Q: The target is a type II toxin-antitoxin system PemK/MazF family toxin from Betaproteobacteria.

Target sequence: MYEAGSIVLIPFPFSDLSSSKRRPVLMLTTADARNDFIAMPLTSKPQPSPSLALTAGPLPEGGHLPLASWIKTDTAFSLSTTQVIKTLGRISEENRIYCVQQFCRYLRQGR

Starting antibody Fv, numbered sequentially along each chain: VH: EVQLQQSGPELVKPGASVKISCKASGYTFTEYYMNWVKQSHGKSLEWIGNIDALNGGTSYNQKFKGKATLTVDKSSTTAYMELRSLTSEDSAVYYCTRMGNYPDTLDYWGQGTTLTVSS VL: DIVMTQSHKFMSTSVGDRVSITCKASQDIVHKIAWYQQKPGQSPKLLIYSASNRHTGVPDRFTGSGSGTDFTFTISSVQAEDLAVYYCQQLDKDPLTFGGGTKLEIK

The two are predicted to dock like this:
């Protein structure tokens, strides 16, 4: 049901003591047989490289992004679909592949 | 179409408790936090706390810990706030308001419930 | 707690005028601010989120700007129905906190 390239809201997993927030993440993969997927975080705070900027508004494969956002393409983690609250929309396959490529490039540099 | 319908005005004596309800409709109740806000004398606004409608997890303004208790009933899509040990300082208008998801803003508000604590 | 300060409790204006209401946060909140309108006898209504974005159905004459600690809410051409109290609110950290409000009046 959840497709790769989807932007979904999750509970804030590393949330500080002072915040009650839902965080957007990009699904790099669809869910596996254990309902796990690989994700990258989004933020509304402008980010330097490595990142991918997304403008607010309609998303290419459906849905709507309410804020200009940056995908942090140096950060990836595993999540379960049971943590997904809602789907906001889906980015293009081209941009999903770009995010994967930027993460791989980052890892190869070893920094 | 999003609507938050609060219970009616309350007139209570000091020391009593009151439970204010907030019936939500027009959206998927469990996808959003419900927040509560106090407005004294139609002026200042104070955030009381919120509750995750999915799992019942709460966060409170320290000023209201021990005063307010937030709960939800998912089957009736209703949020509740109980105020205990009432004093005249608790007399105010109380709002429920939904917190939007990205952005985290208070995007829809109930009509308000006037609480009067009179000796 | 983050203190939100609206320097003017009252502002007087005429229909058709441009009016700006300011709000200062006691610490950097990036763009995590909202603006609400409360007309007499009504609940607050969200107008602007994340400093500069209009909520659904909000007329174009309402705009917001700023980042960091200094924020401005502007009505480009005031209408009779805009007479209300306007509140800013930070959404960066709990407890969420509001400004004291600015009442907009017609002279």
């Amino acid at each position: 049901m959840y497709e790769a390239g989807s932007i979904v809201l999750i509970p804030f997993p590393f949330s500080d003591l002072s915040s009650s927030k839902r965080r957007p993440v990009l699904m790099l993969t669809t869910a596996d047989a254990r309902n796990d997927f690989i994700a990258m975080p989004l933020t509304s705070k402008p980010q330097p490289s490595p990142s991918l900027a997304l403008t607010a508004g309609p998303l290419p494969e459906g849905g709507h992004l309410p804020l200009a956002s940056w995908i942090k393409t140096d950060t990836a983690f595993s999540l379960s679909t049971t943590q997904v609250i809602k789907t906001l929309g889906r980015i293009s396959e081209e941009n999903r592949i770009y995010c994967v490529q930027q993460f791989c490039r980052y890892l190869r540099q070893g920094r | 179409e999003v609507q938050l319908q609060q219970s009616g005005p309350e007139l209570v004596k000091p020391g009593a408790s009151v439970k204010i309800s907030c019936k939500a409709s027009g959206y998927t109740f469990t996808e959003y936090y419900m927040n509560w806000v106090k407005q004294s004398h139609g002026k200042s606004l104070e955030w009381i706390g919120n509750i995750d409608a999915l799992n019942g997890g709460t966060s409170y303004n320290q000023k209201f810990k021990g005063k307010a208790t937030l709960t939800v009933d998912k089957s009736s899509t209703t949020a509740y706030m109980e105020l205990r040990s009432l004093t005249s300082e608790d007399s105010a208008v109380y709002y429920c308001t939904r917190m939007g998801n990205y952005p985290d803003t208070l995007d829809y508000w109930g009509q308000g419930t006037t609480l009067t604590v009179s000796s | 707690d983050i203190v939100m300060t609206q320097s003017h409790k009252f502002m007087s204006t005429s229909v058709g005028d441009r009016v700006s209401i300011t709000c200062k946060a006691s610490q950097d909140i990036v763009h995590k601010i909202a603006w609400y309108q409360q007309k007499p006898g009504q609940s607050p209504k969200l107008l602007i989120y994340s400093a500069s974005n209009r909520h659904t159905g909000v007329p174009d004459r309402f705009t917001g700007s700023g980042s960091g600690t200094d924020f401005t809410f502007t009505i480009s051409s005031v209408q009779a129905e805009d007479l209300a109290v306007y509140y800013c609110q930070q959404l960066d950290k709990d407890p969420l906190t509001f400004g004291g409000g600015t009442k907009l009046e017609i002279k």

A: All structures and binding effects here come from computer predictions, not laboratory measurements.

Q: What happens to affinity when H:Pro103Leu is introduced?

A: Predicted affinity falls. H: and L: mark the antibody's heavy and light chains; unprefixed residues are the target's. H:Pro103, in CDR-H3, rests against Pro66 and Leu67, while the leucine variant has no reliable placement. Proline's rigid ring may hold the loop in shape.

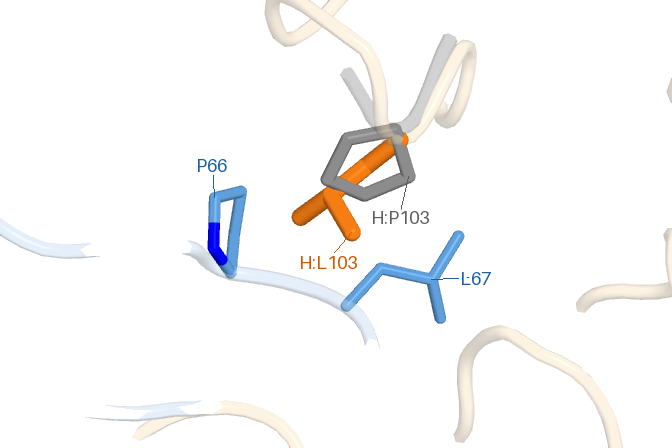
H:Pro103Leu beside Pro66 and Leu67, with the old side chain gray, the new orange and target residues blue. Here and below, any dashes link polar atoms that lie close in one sampled model; the discussion ignores those that don't recur across predictions.

Q: How would H:Tyr32Asp with L:Ser50Asp change the interaction?

A: It likely wouldn't change predicted binding. L:Asp50 settles against Leu67, but H:Tyr32's hydrogen bond to Lys86 and L:His31's contacts with Ser44 disappear. Gains and losses may cancel, and the starting design stays.

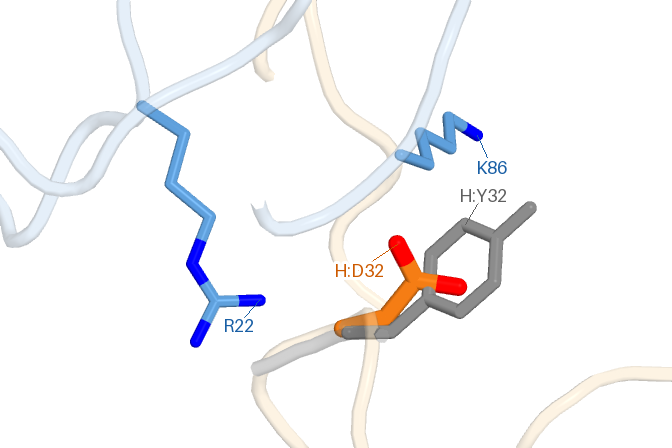
H:Tyr32Asp with Arg22 and Lys86.

Q: Is the L:Lys32Arg variant likely to gain or lose affinity?

A: Likely neither; predicted affinity holds. The CDR-L1 lysine sits near the similarly charged Lys21. Arginine keeps that charge and only grazes Ser44, and is not adopted.

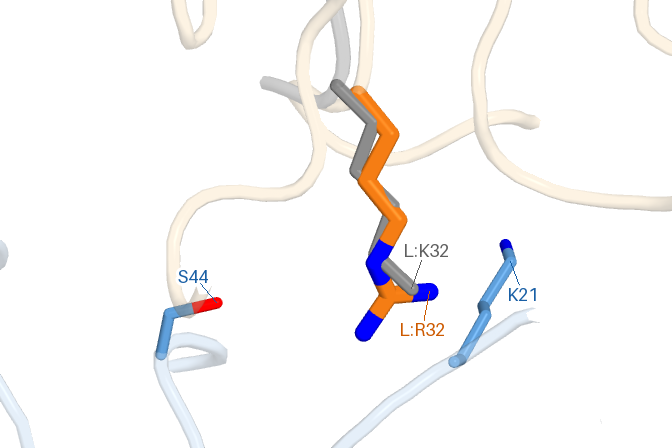
L:Lys32Arg with Lys21 and Ser44.

Q: What happens with H:Tyr102Asn, L:His31Ile and L:Ser50Glu together?

A: Predicted affinity falls sharply, and no dependable binding position emerges. H:Tyr102 lies against Pro24, Ser44, Pro66 and Leu67 and hydrogen-bonds to Ser44 and Ser69; L:His31 also bonds to Ser44. Losing the large ring is a plausible cause, though no mutation is isolated.

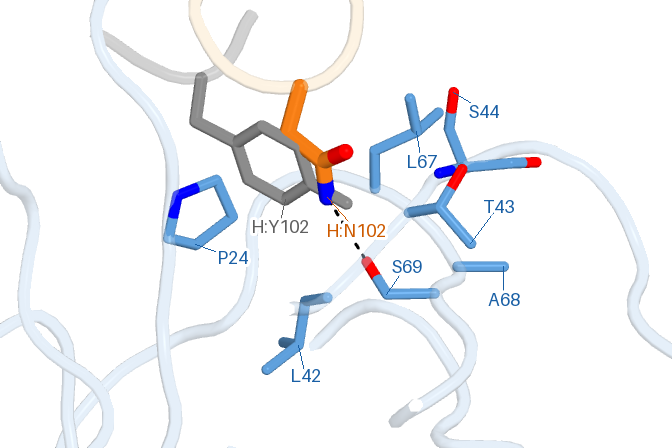
H:Tyr102Asn among Pro24, Leu42, Thr43, Ser44, Leu67, Ala68 and Ser69.

Q: How would H:Glu31Met change the interaction?

A: It would greatly weaken predicted binding. The CDR-H1 glutamate lies against Ile85 and Lys86, whereas the methionine variant cannot be placed confidently. The contacts don't explain so large a drop.

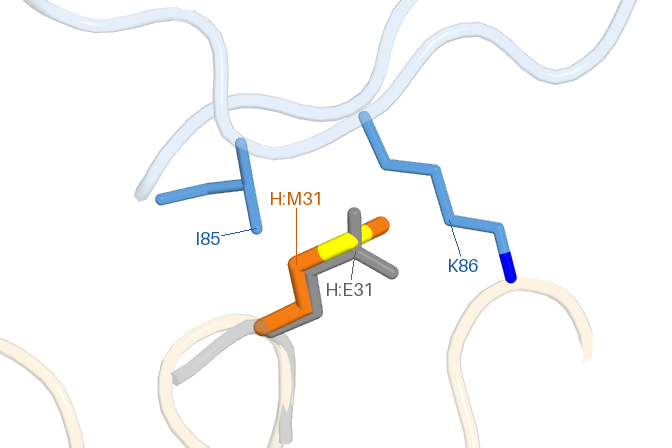
H:Glu31Met, laid onto the earlier design's pose, near Ile85 and Lys86.

Q: Assess the variant with H:Tyr102Trp and H:Asp104Gln.

A: It is predicted to gain affinity and becomes the best design so far. Tryptophan gives up Pro66 and the hydrogen bond to Ser44, but keeps the Ser69 bond and reaches Thr43. H:Gln104 trades contact with Lys21 for hydrogen bonds to Ser20, and H:Glu31 gains a salt bridge to Lys86. The broader ring and longer polar side chain may both help.

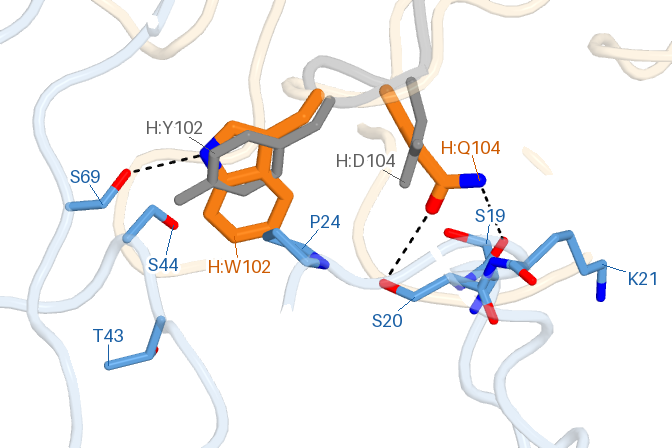
H:Tyr102Trp and H:Asp104Gln with Ser19, Ser20, Lys21, Pro24, Thr43, Ser44 and Ser69.

Q: What happens on adding H:Asp52Trp, L:Leu91Gln and L:Lys93Thr?

A: Predicted affinity falls. In CDR-H2, a salt bridge to Arg22 gives way to tryptophan lying against Arg22 and Ile85. Both new light-chain residues merely brush Lys21, and L:Leu91's backbone bond to Ser19 is gone. The antibody shifts and H:Glu31 loses its packing on Ile85 and Lys86, perhaps because of the added bulk.

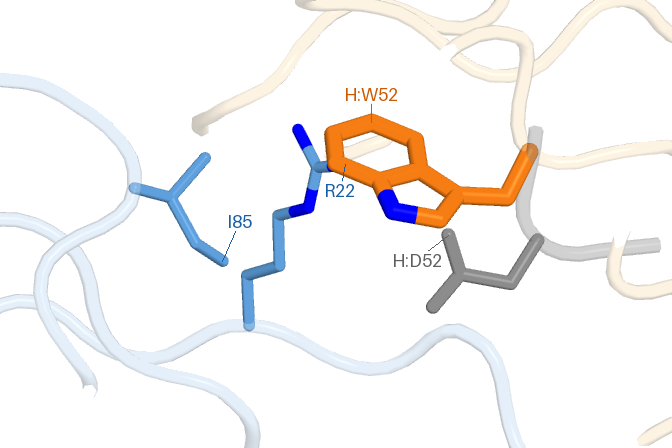
H:Asp52Trp with Arg22 and Ile85.

Q: How would H:Asn50Asp change the interaction?

A: It likely wouldn't change predicted binding, so it is left out. Asparagine hardly reaches Lys21, while aspartate forms a salt bridge with it. The cost of shedding water from both charges may offset the attraction.

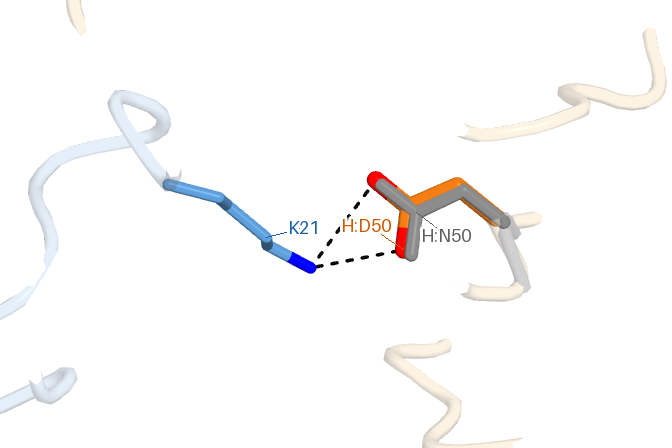
H:Asn50Asp with Lys21.

Q: Is L:Asn53Tyr likely to gain or lose affinity?

A: It is predicted to gain, and is carried forward. The CDR-L2 asparagine only skims Leu67. Tyrosine covers it and hydrogen-bonds to Ala68's backbone, while L:Tyr49 gains contact with Pro66. A ring with a polar tip seems to suit this hydrophobic loop and its accessible backbone.

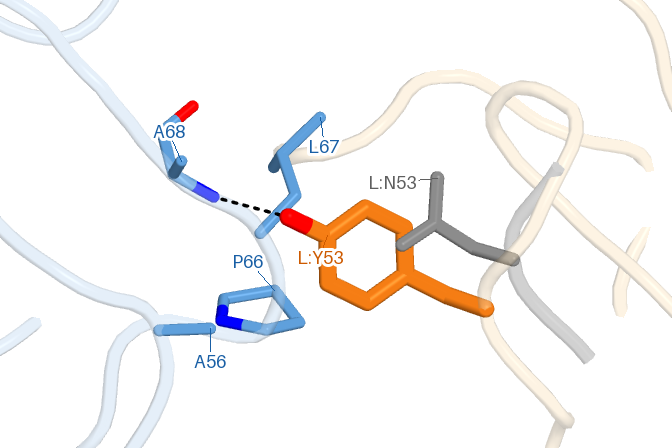
L:Asn53Tyr with Ala56, Pro66, Leu67 and Ala68.

Q: What happens with H:Tyr32Met, L:Val30Ile and L:Tyr53Phe?

A: Predicted affinity falls steeply. Phenylalanine, lacking the hydroxyl, loses the Ala68 bond and leaves Leu67 for Ala56. H:Met32 loses the bond to Lys86, while L:Ile30 touches Lys45 as valine does. Since round two tolerates losing H:Tyr32, suspicion leans toward L:Phe53.

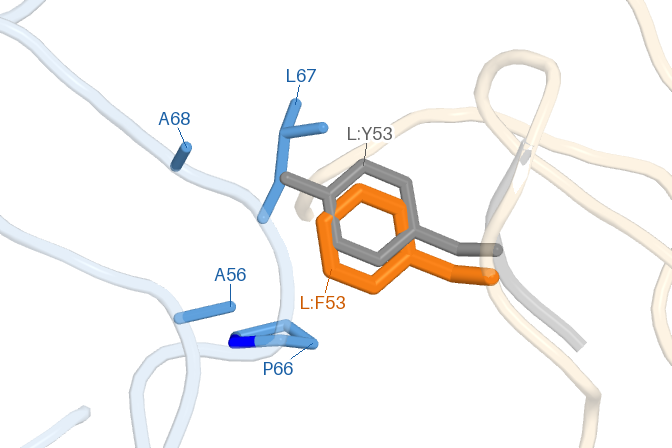
L:Tyr53Phe with Ala56, Pro66, Leu67 and Ala68.

Q: How would H:Asn50Ser, H:Trp102Met and L:Asp94Asn change the interaction?

A: They would severely weaken predicted binding, leaving no trustworthy pose. In the best design so far, H:Trp102 spans Pro24, Thr43, Ser44, Pro66, Leu67 and Leu88, L:Asp94 touches Ser19, and H:Asn50 has no stable contact. Flexible methionine probably cannot replace the broad ring, though the other mutations may contribute.

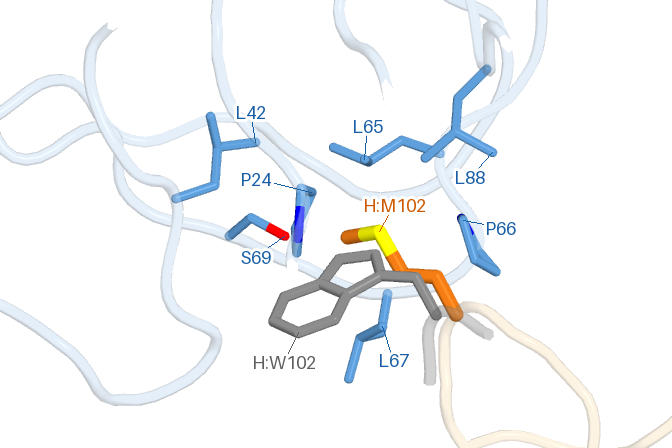
H:Trp102Met among Pro24, Leu42, Leu65, Pro66, Leu67, Ser69 and Leu88.

Q: Assess the H:Gln104Tyr variant.

A: It is predicted to lose affinity. Glutamine here only lightly touches the stretch from Ser19 to Arg22, whereas tyrosine presses on Lys21 and Arg22 and bonds to the latter's backbone. These extra contacts don't explain the loss.

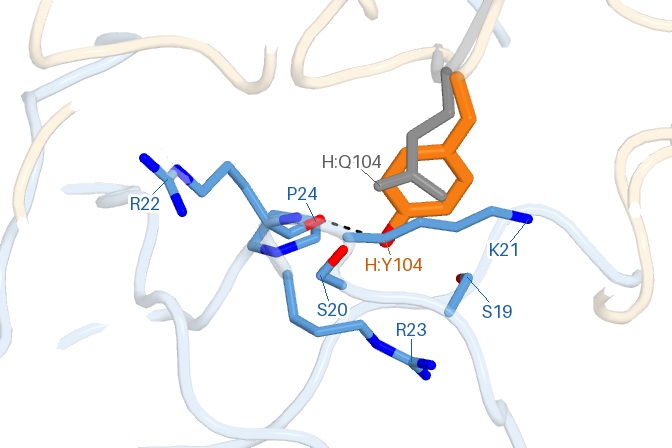
H:Gln104Tyr with Ser19, Ser20, Lys21, Arg22, Arg23 and Pro24.

Q: What happens with H:Ser59Gly, L:Tyr53Phe and L:Asp94Val?

A: Predicted affinity drops heavily. H:Gly59, like serine, has no lasting contact, and L:Val94 still touches Ser19. L:Phe53 keeps Leu67 and reaches Ala56 but again lacks the Ala68 bond. The repetition suggests that the hydroxyl matters, although it is never removed alone.

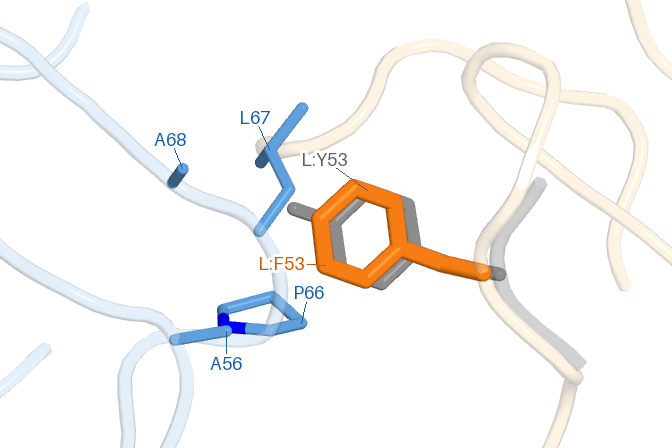
L:Tyr53Phe with Ala56, Pro66, Leu67 and Ala68.

Q: How would H:Glu31Asn, H:Asp52Pro and L:Lys93Pro change the interaction?

A: They would weaken predicted binding greatly. None of the new residues holds a steady contact. The salt bridges from H:Glu31 to Lys86 and H:Asp52 to Arg22 vanish, along with H:Glu31's packing on Ile85 and backbone bond to Arg22. The prolines may also distort their loops.

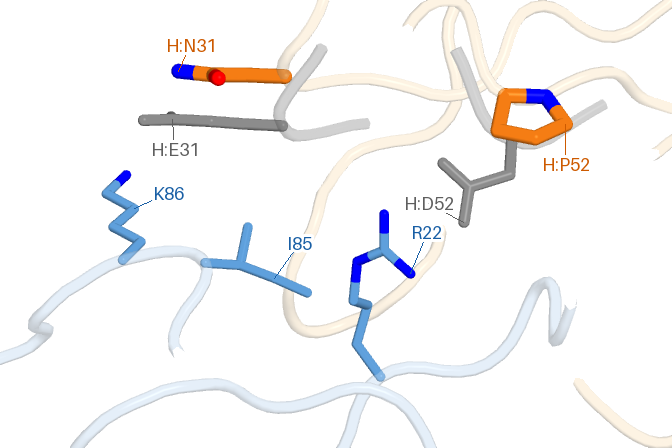
H:Glu31Asn and H:Asp52Pro with Arg22, Ile85 and Lys86.

Q: Assess the variant with H:Glu31Phe, H:Trp102Tyr and L:Tyr53Asp.

A: It is predicted to lose much affinity, with no convincing placement. The mutations replace residues touching Ile85 and Lys86, the patch around Pro24, and Leu67 and Ala68. The starting design accommodates H:Tyr102, so the other two seem likelier causes.

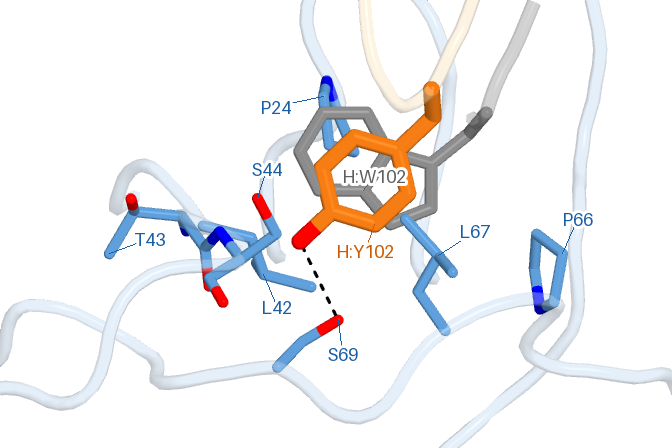
H:Trp102Tyr among Pro24, Leu42, Thr43, Ser44, Pro66, Leu67 and Ser69.

Q: What happens with H:Glu31Ile, H:Asn101Leu and L:Lys93Leu?

A: Predicted affinity rises, and all three are kept. H:Ile31 retains Ile85 and the backbone bond to Arg22. H:Leu101 keeps Leu9 and swaps Arg22 for Lys86, H:Trp102 now reaches Leu9, and L:Leu93 only brushes Leu17, Ser18 and Ser19. Hydrophobic packing may outweigh the lost salt bridges to Lys86 and Arg22, but no mutation can be credited alone. Methionine's result at H:31 shows that hydrophobicity there is not enough.

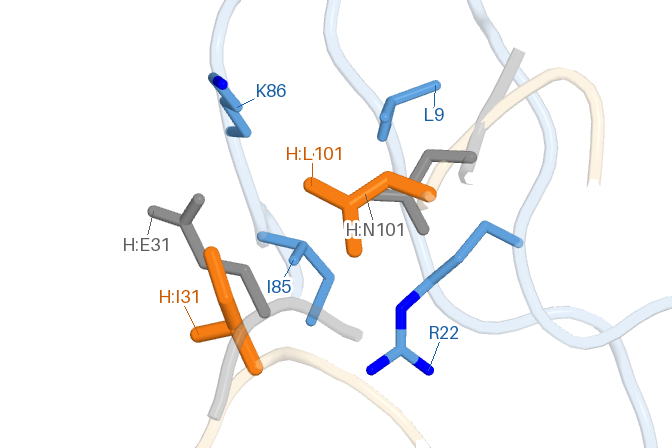
H:Glu31Ile and H:Asn101Leu with Leu9, Arg22, Ile85 and Lys86.

Q: Which design is best overall?

A: That last one, which has a confidently modelled interface and is predicted to bind far better than the start. It carries H:Glu31Ile, H:Asn101Leu, H:Tyr102Trp, H:Asp104Gln, L:Asn53Tyr and L:Lys93Leu.

Final sequence: VH: EVQLQQSGPELVKPGASVKISCKASGYTFTIYYMNWVKQSHGKSLEWIGNIDALNGGTSYNQKFKGKATLTVDKSSTTAYMELRSLTSEDSAVYYCTRMGLWPQTLDYWGQGTTLTVSS VL: DIVMTQSHKFMSTSVGDRVSITCKASQDIVHKIAWYQQKPGQSPKLLIYSASYRHTGVPDRFTGSGSGTDFTFTISSVQAEDLAVYYCQQLDLDPLTFGGGTKLEIK

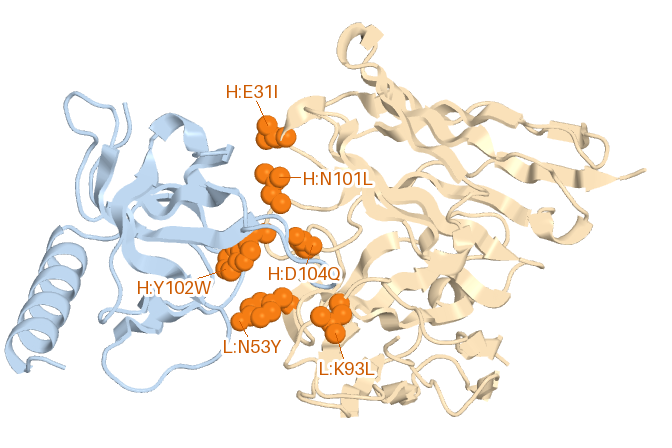
The final complex, with the target pale blue, the binder pale orange and side chains that differ from the start as orange spheres.

Q: What does this target want from a binder?

A: The predictions favor a hydrophobic CDR-H3 center: a large aromatic at H:102 against Leu9, Pro24, Pro66, Leu67 and Leu88, flanked by H:Leu101 and H:Pro103, with H:Ile31 nearby on Ile85. Around it they favor hydrogen bonds: H:Gln104 and the CDR-L3 backbone along the Ser19 loop, L:His31 to Ser44, L:Tyr49 to Pro66's backbone and L:Tyr53 to Ala68's. The clearest single gain is L:Tyr53, which pairs packing with a hydrogen bond.

They disfavor leucine at H:103, methionine at H:31 and tyrosine at H:104. Combinations that remove the aromatic ring at H:102, the tyrosine at L:53 or the aspartate at H:52 also fare poorly. An added salt bridge or extra contacts need not improve predicted binding.